# Minibinder mutations against a shared fungal RNA polymerase subunit

The target is a fungal subunit common to RNA polymerases I, II and III.

Target sequence: MSDDEAYGYDGAMVEEEPETYYSDDANPEQEVAAEAEVITDGNGKLTEQKERITTPYMTKYERAKILGTRALQLSMNAPPMVEIEGETDAFQIALKELREKKIPFLIRRNLPDGAFEVWSVRELIIE

Starting binder sequence: SKELEEAEKLIDNGKIEEAKKLMKKIARKSGIKNTPQILKMIENPEEKNMEVFFLWFVDLVNQ

Predicted complex (target, then binder):
Amino acid sequence: MSDDEAYGYDGAMVEEEPETYYSDDANPEQEVAAEAEVITDGNGKLTEQKERITTPYMTKYERAKILGTRALQLSMNAPPMVEIEGETDAFQIALKELREKKIPFLIRRNLPDGAFEVWSVRELIIE
Amino acid sequence: SKELEEAEKLIDNGKIEEAKKLMKKIARKSGIKNTPQILKMIENPEEKNMEVFFLWFVDLVNQ
Repeated sequence: MSDDEAYGYDGAMVEEEPETYYSDDANPEQEVAAEAEVITDGNGKLTEQKERITTPYMTKYERAKILGTRALQLSMNAPPMVEIEGETDAFQIALKELREKKIPFLIRRNLPDGAFEVWSVRELIIE
Repeated sequence: SKELEEAEKLIDNGKIEEAKKLMKKIARKSGIKNTPQILKMIENPEEKNMEVFFLWFVDLVNQ
């Protein structure tokens, strides 16, 4: 068996929470887009919040994160929210779910002043 | 990452199967969570979806 770098090393036993969010990527769509994160375990409630001021359009990075995250869930046997009509490609299924507004995710947009907005994926406008 | 830039070029040039091979190599080296599932997912996207998939992939390996 030829594994070049097969053996990962682990020097410290650090308890880590699963990370559902990553904010390393700065983007010209401002810090708002770079700070956006997908929330997959929302309880389905949109808590009323201050009037939202960010774009109602789904950004390119939000779309990528939503689709990738959902496709990963589907690849791990999450039940599809749409009829798959023989489709086996998790990414294609996620695309169909997005088009049919069936992805039950929330997006948290972190604002520069430390506040945030929560948007349902379903309410974002997709161009 | 120079490998990510090369994968992007391959995608831009329509060399999708070569890009997938390089992306699998990157995924195996990156120590990301769920590597087996990610490797399977890399096989699936058709050319029309590769750019969007790649944006997510870049975010994933740079975490």

No binding measurements enter this account, and every structure and effect is a prediction.

## Binder helix 4 and the target surface around K60 and A64

Step 1 introduces E51A in helix 4 of the binder, where the glutamate only grazes target K60. Predicted affinity falls, and the model can no longer place the binder with confidence. Slight as the contact is, the acid may provide a useful attraction to the lysine.

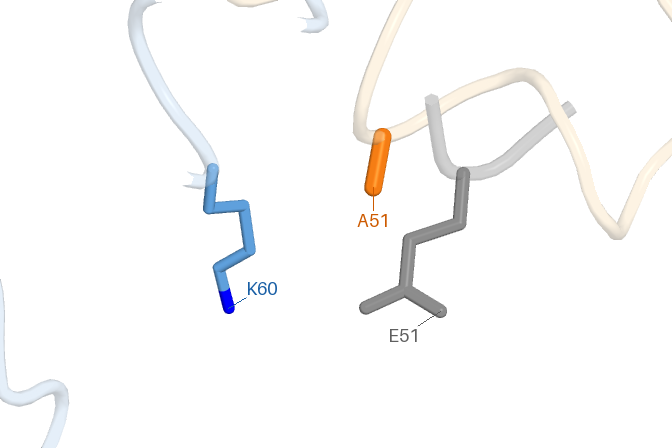
E51A near target K60, with the old side chain in gray, the new one in orange and target residues in blue. Here and below, any dashes link polar atoms that lie close in one sampled model; the text counts only contacts that most of the models share.

Step 2, W56L, replaces a tryptophan that rests against target A64 and G68. The modelled interaction gets weaker, and no reliable binding arrangement emerges. Alanine and glycine leave room on a helix surface, which leucine probably covers less well than a broad, flat ring.

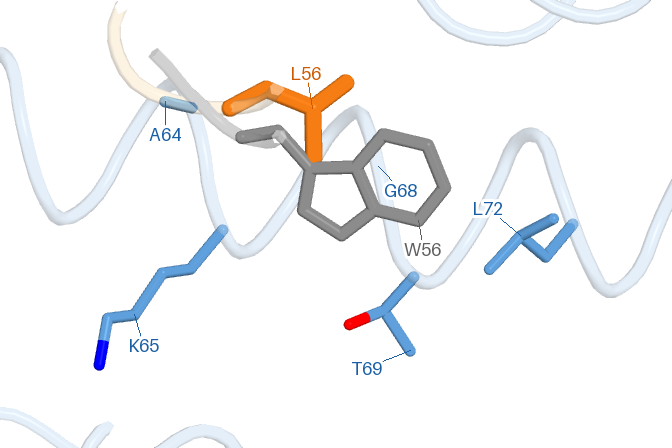
W56L with target A64, K65, G68, T69 and L72.

In step 3, D59N alters an aspartate in marginal contact with target K65. The mutation is predicted to be deleterious and leaves the binder's placement uncertain. Asparagine keeps the shape but lacks the charge, suggesting that attraction to the lysine helps at this stage.

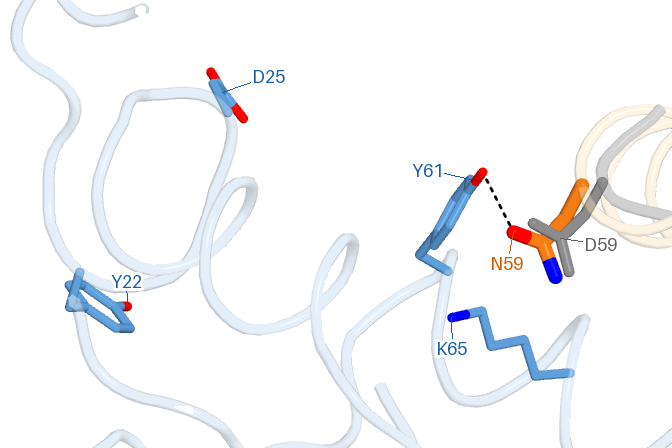
D59N with target Y22, D25, Y61 and K65.

Step 4 tests L55M at a leucine lying against target K60, Y61 and A64. Predicted affinity is essentially unchanged, so the parent sequence stays. Methionine retains K60 and A64 but loses Y61, which now forms a hydrogen bond with binder D59. The loss and gain may offset each other.

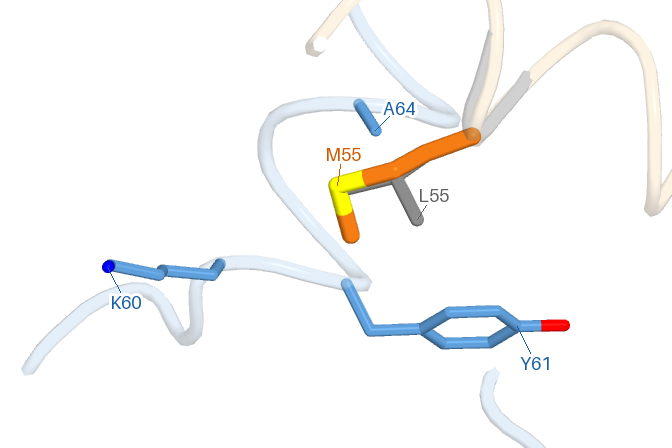
L55M with target K60, Y61 and A64, the old binder superposed on the new pose.

Step 5 shortens the same leucine with L55V. This is predicted to be neutral and is not retained. Valine keeps Y61 and A64 but gives up K60. The binder shifts, bringing its N34 against target M76 and its D59 into a hydrogen bond with target Y61. The site appears to accept hydrophobic side chains of various lengths.

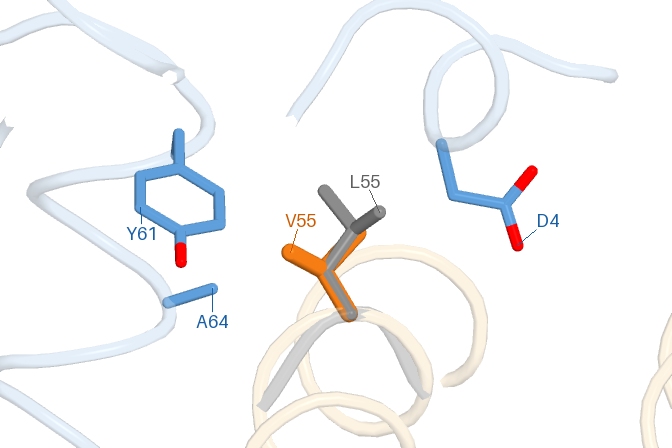
L55V with target D4, Y61 and A64, the old binder superposed on the new pose.

## The target's F91 patch and A71–M76 stretch

Step 6, N49H, changes a helix 4 asparagine that contacts target F91. The modelled interaction gets much stronger, and this design becomes the parent sequence. Histidine keeps F91, reaches target L95 and forms a hydrogen bond with target Q92, while binder N34 meets target M76. A ring bearing polar nitrogens plausibly suits this mixture of hydrophobic and polar neighbors.

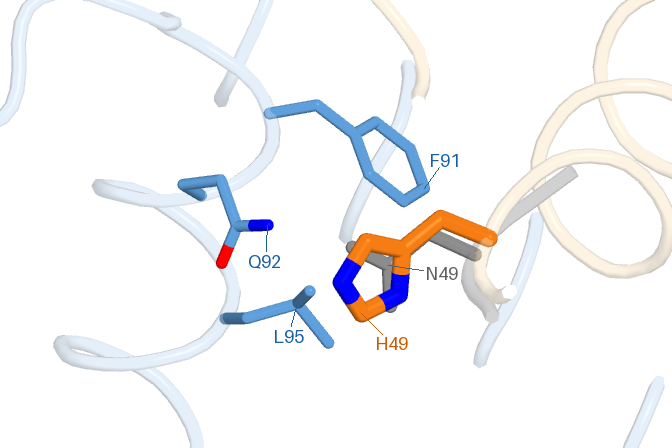
N49H with target F91, Q92 and L95.

In step 7, N34Q lengthens the binder loop residue that now touches target M76. The variant is far less likely to bind, by the model, which finds no dependable position for it. The amide is preserved, so the extra length may disturb the loop or its fit, though the contacts cannot establish this.

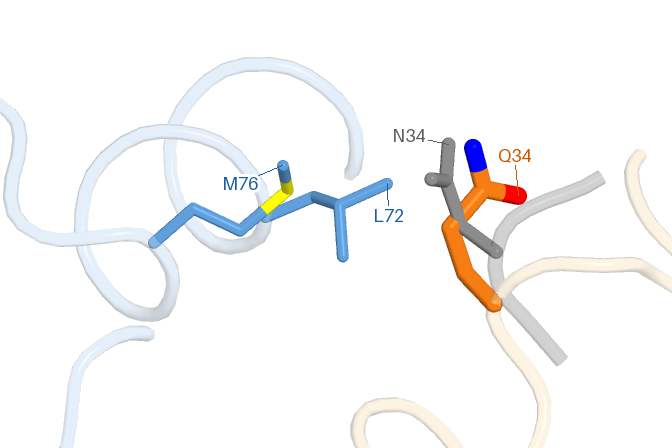
N34Q with target L72 and M76.

Step 8 makes M41L in helix 3, where methionine lies against target A71, L72 and S75. Predicted affinity rises, and the mutation joins N49H in the parent sequence. Leucine keeps A71 and L72 but not S75, and binder N44 and P45 gain contact with target F91. Binder H49 loses its hydrogen bond to target Q92, and binder D59 loses its contact and salt bridge with target K65. The more compact leucine may let the binder settle toward F91, outweighing these polar losses.

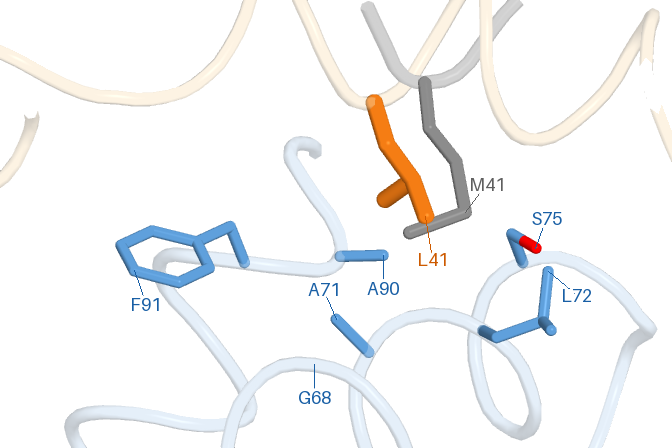
M41L with target G68, A71, L72, S75, A90 and F91.

Step 9, N44F, replaces a helix 3 asparagine that touches target D89 and F91 and forms a hydrogen bond with the backbone of target A90. It comes out far behind in the prediction. Phenylalanine contacts only D89, and binder P45 also loses F91. A bulky ring that cannot make the hydrogen bond seems poorly matched to this partly acidic spot.

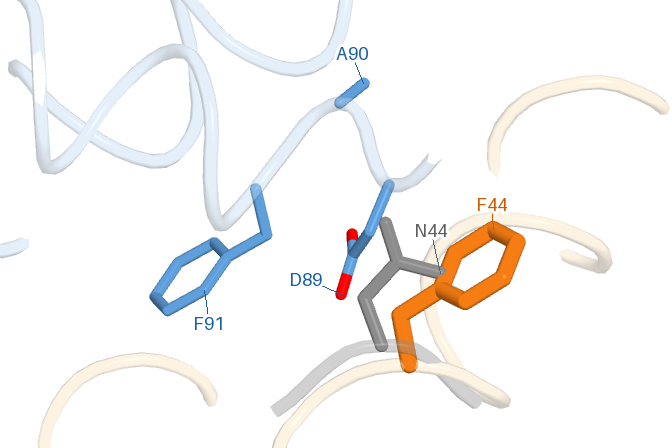
N44F with target D89, A90 and F91.

Step 10 applies L41V to the leucine contacting target A71 and L72. Predicted affinity falls sharply. Valine reaches A71 alone, so it is probably too short for the site, and its branching near the backbone also suits a helix less well.

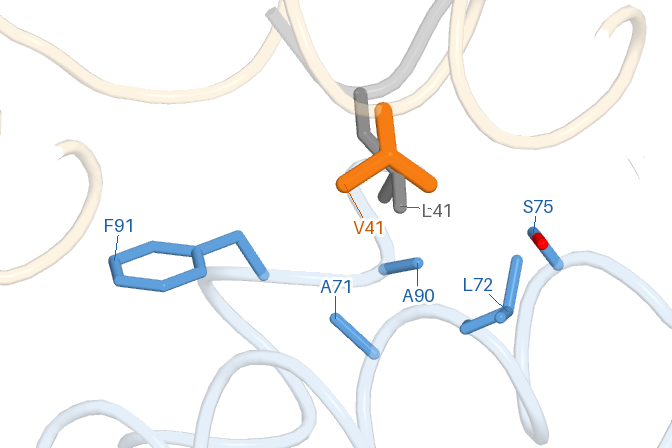
L41V with target A71, L72, S75, A90 and F91.

## The target's A64–L72 face and the flanking contacts

In step 11, W56F replaces the tryptophan, which now covers target A64, K65 and G68. The modelled interaction holds roughly steady, and the parent sequence is kept. The binder shifts, with phenylalanine lying on target G68 and T69. Binder D59 regains its salt bridge with target K65, while binder N44 and P45 lose target F91. A flat aromatic ring may supply what leucine lacked, although leucine was tested in an earlier parent sequence.

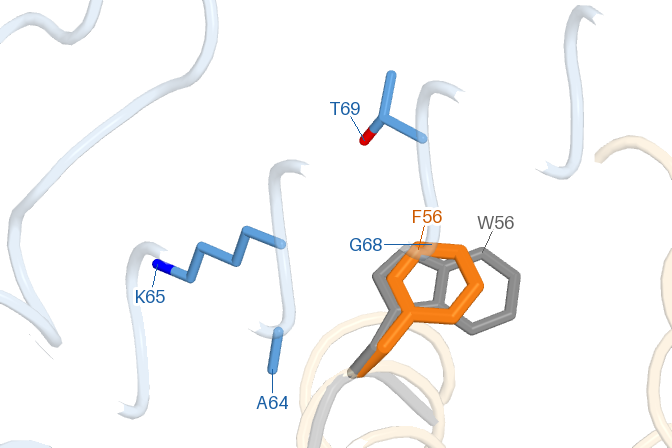
W56F with target A64, K65, G68 and T69, the old binder superposed on the new pose.

Step 12, P45M, changes a loop proline that touches target F91. The mutation is predicted to be beneficial and enters the parent sequence. Methionine keeps F91, and binder W56 extends to target L72, while binder N44 no longer rests against target D89 or F91. A long, flexible, nonpolar side chain may fit the phenyl ring better, and removing proline may also relax the loop.

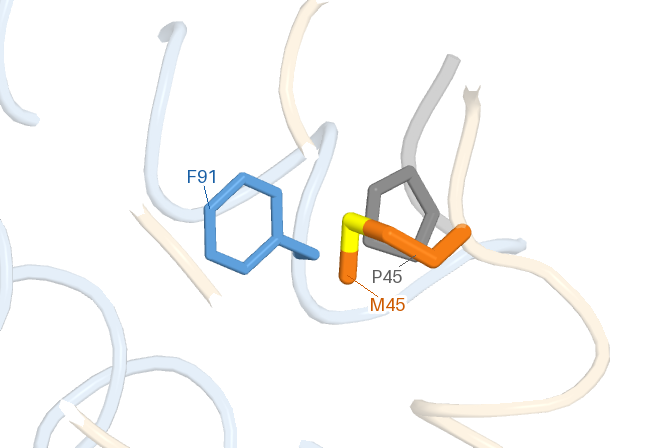
P45M with target F91.

Step 13 repeats L41V in this parent sequence, where the leucine contacts only target A71. Again the modelled interaction gets much weaker. Valine loses A71 and merely brushes target S75, reinforcing the inference that this position needs more reach.

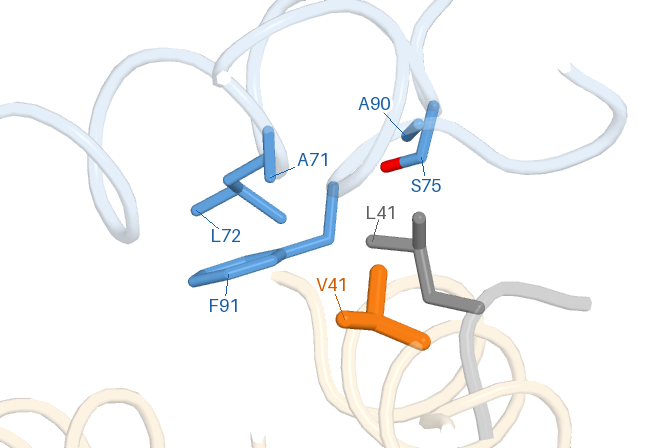
L41V with target A71, L72, S75, A90 and F91.

Step 14 introduces N34D at the loop asparagine beside target M76. It comes out about level in the prediction and is not adopted. Aspartate maintains that contact, although binder L55 loses target Y61. Taken with the glutamine result, this suggests that length matters more than charge here.

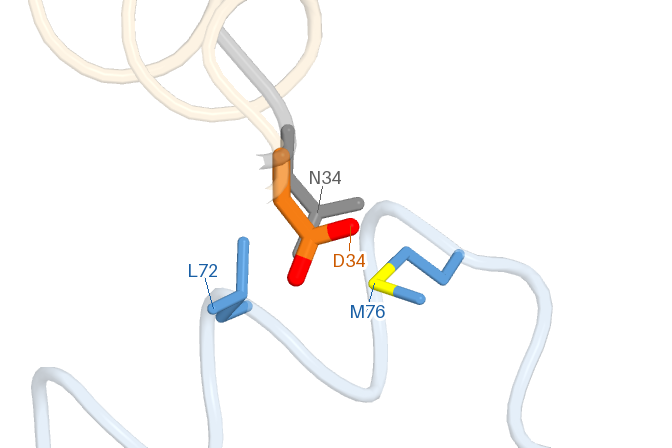
N34D with target L72 and M76.

In step 15, H49A removes the ring that lies against target F91 and L95. By the model, the variant is much less likely to bind. Alanine still touches F91 but misses L95. Since the hydrogen bond to Q92 is already absent from the parent sequence, histidine's value probably lies largely in covering this hydrophobic patch.

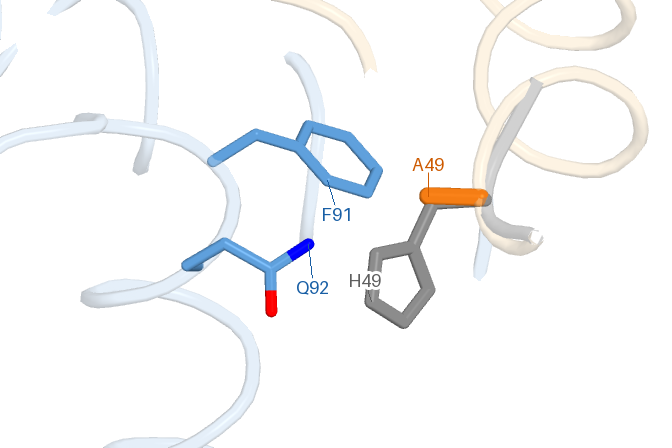
H49A with target F91 and Q92, the old binder superposed on the new pose.

Step 16 revisits W56F, with the tryptophan now spanning target A64, K65, G68 and L72. Predicted affinity scarcely moves, and tryptophan stays. Phenylalanine again sits on target G68 and T69, while binder N34, Q37 and I38 take up contact with target L72, perhaps compensating for the smaller ring.

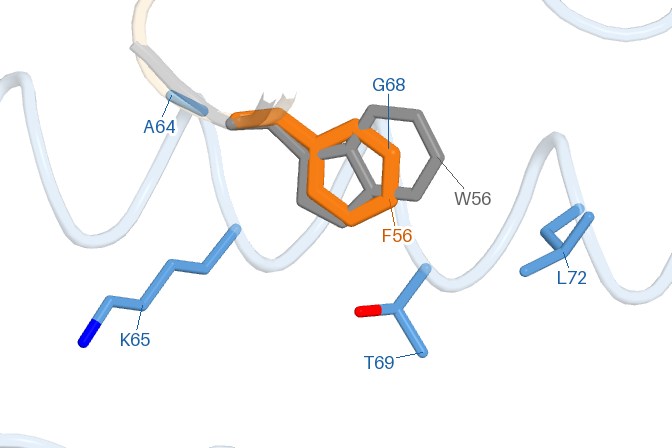
W56F with target A64, K65, G68, T69 and L72.

Step 17 retests L55V at the leucine touching target K60, Y61 and A64. The change is predicted to be neutral, leaving the parent sequence in place. Valine retains Y61 and A64, and binder W56 loses target A64. As before, the contact with K60 appears dispensable at this position.

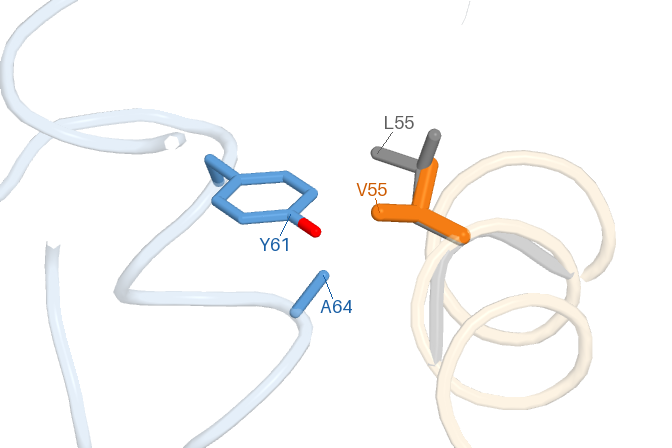
L55V with target Y61 and A64, the old binder superposed on the new pose.

## The resulting interface

The best design overall is that of step 12, M41L+P45M+N49H. It comes out far ahead of the starting binder in the prediction, and its interface is modelled with confidence.

Final binder sequence: SKELEEAEKLIDNGKIEEAKKLMKKIARKSGIKNTPQILKLIENMEEKHMEVFFLWFVDLVNQ

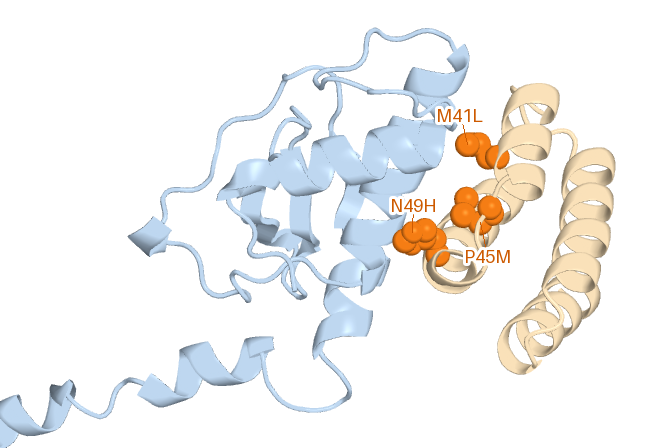
The final complex, with the target in pale blue, the binder in pale orange and side chains that differ from the start as orange spheres.

The predictions favor a mostly hydrophobic interface over two target helices. Around target F91 and L95, they favor histidine at binder position 49 and methionine at 45. Against target A71, leucine at binder position 41 is preferred to methionine and strongly preferred to valine. The surface around target G68 calls for an aromatic residue at binder position 56, either tryptophan or phenylalanine. Binder position 55, against target Y61 and A64, accepts leucine, methionine or valine, and position 34, beside target M76, accepts the short asparagine or aspartate.

Other binder residues contribute contacts but remain untested: Q37 with target S75 and M76, V52 with A64, F53 with F91, and E46 through a hydrogen bond to Q92.

The model argues against shrinking binder residue 41 to valine or 49 to alanine, and against glutamine at 34, phenylalanine at 44 or leucine at 56. It also favors keeping the acids at binder positions 51 and 59, near target K60 and K65, although these were tested only in the starting design.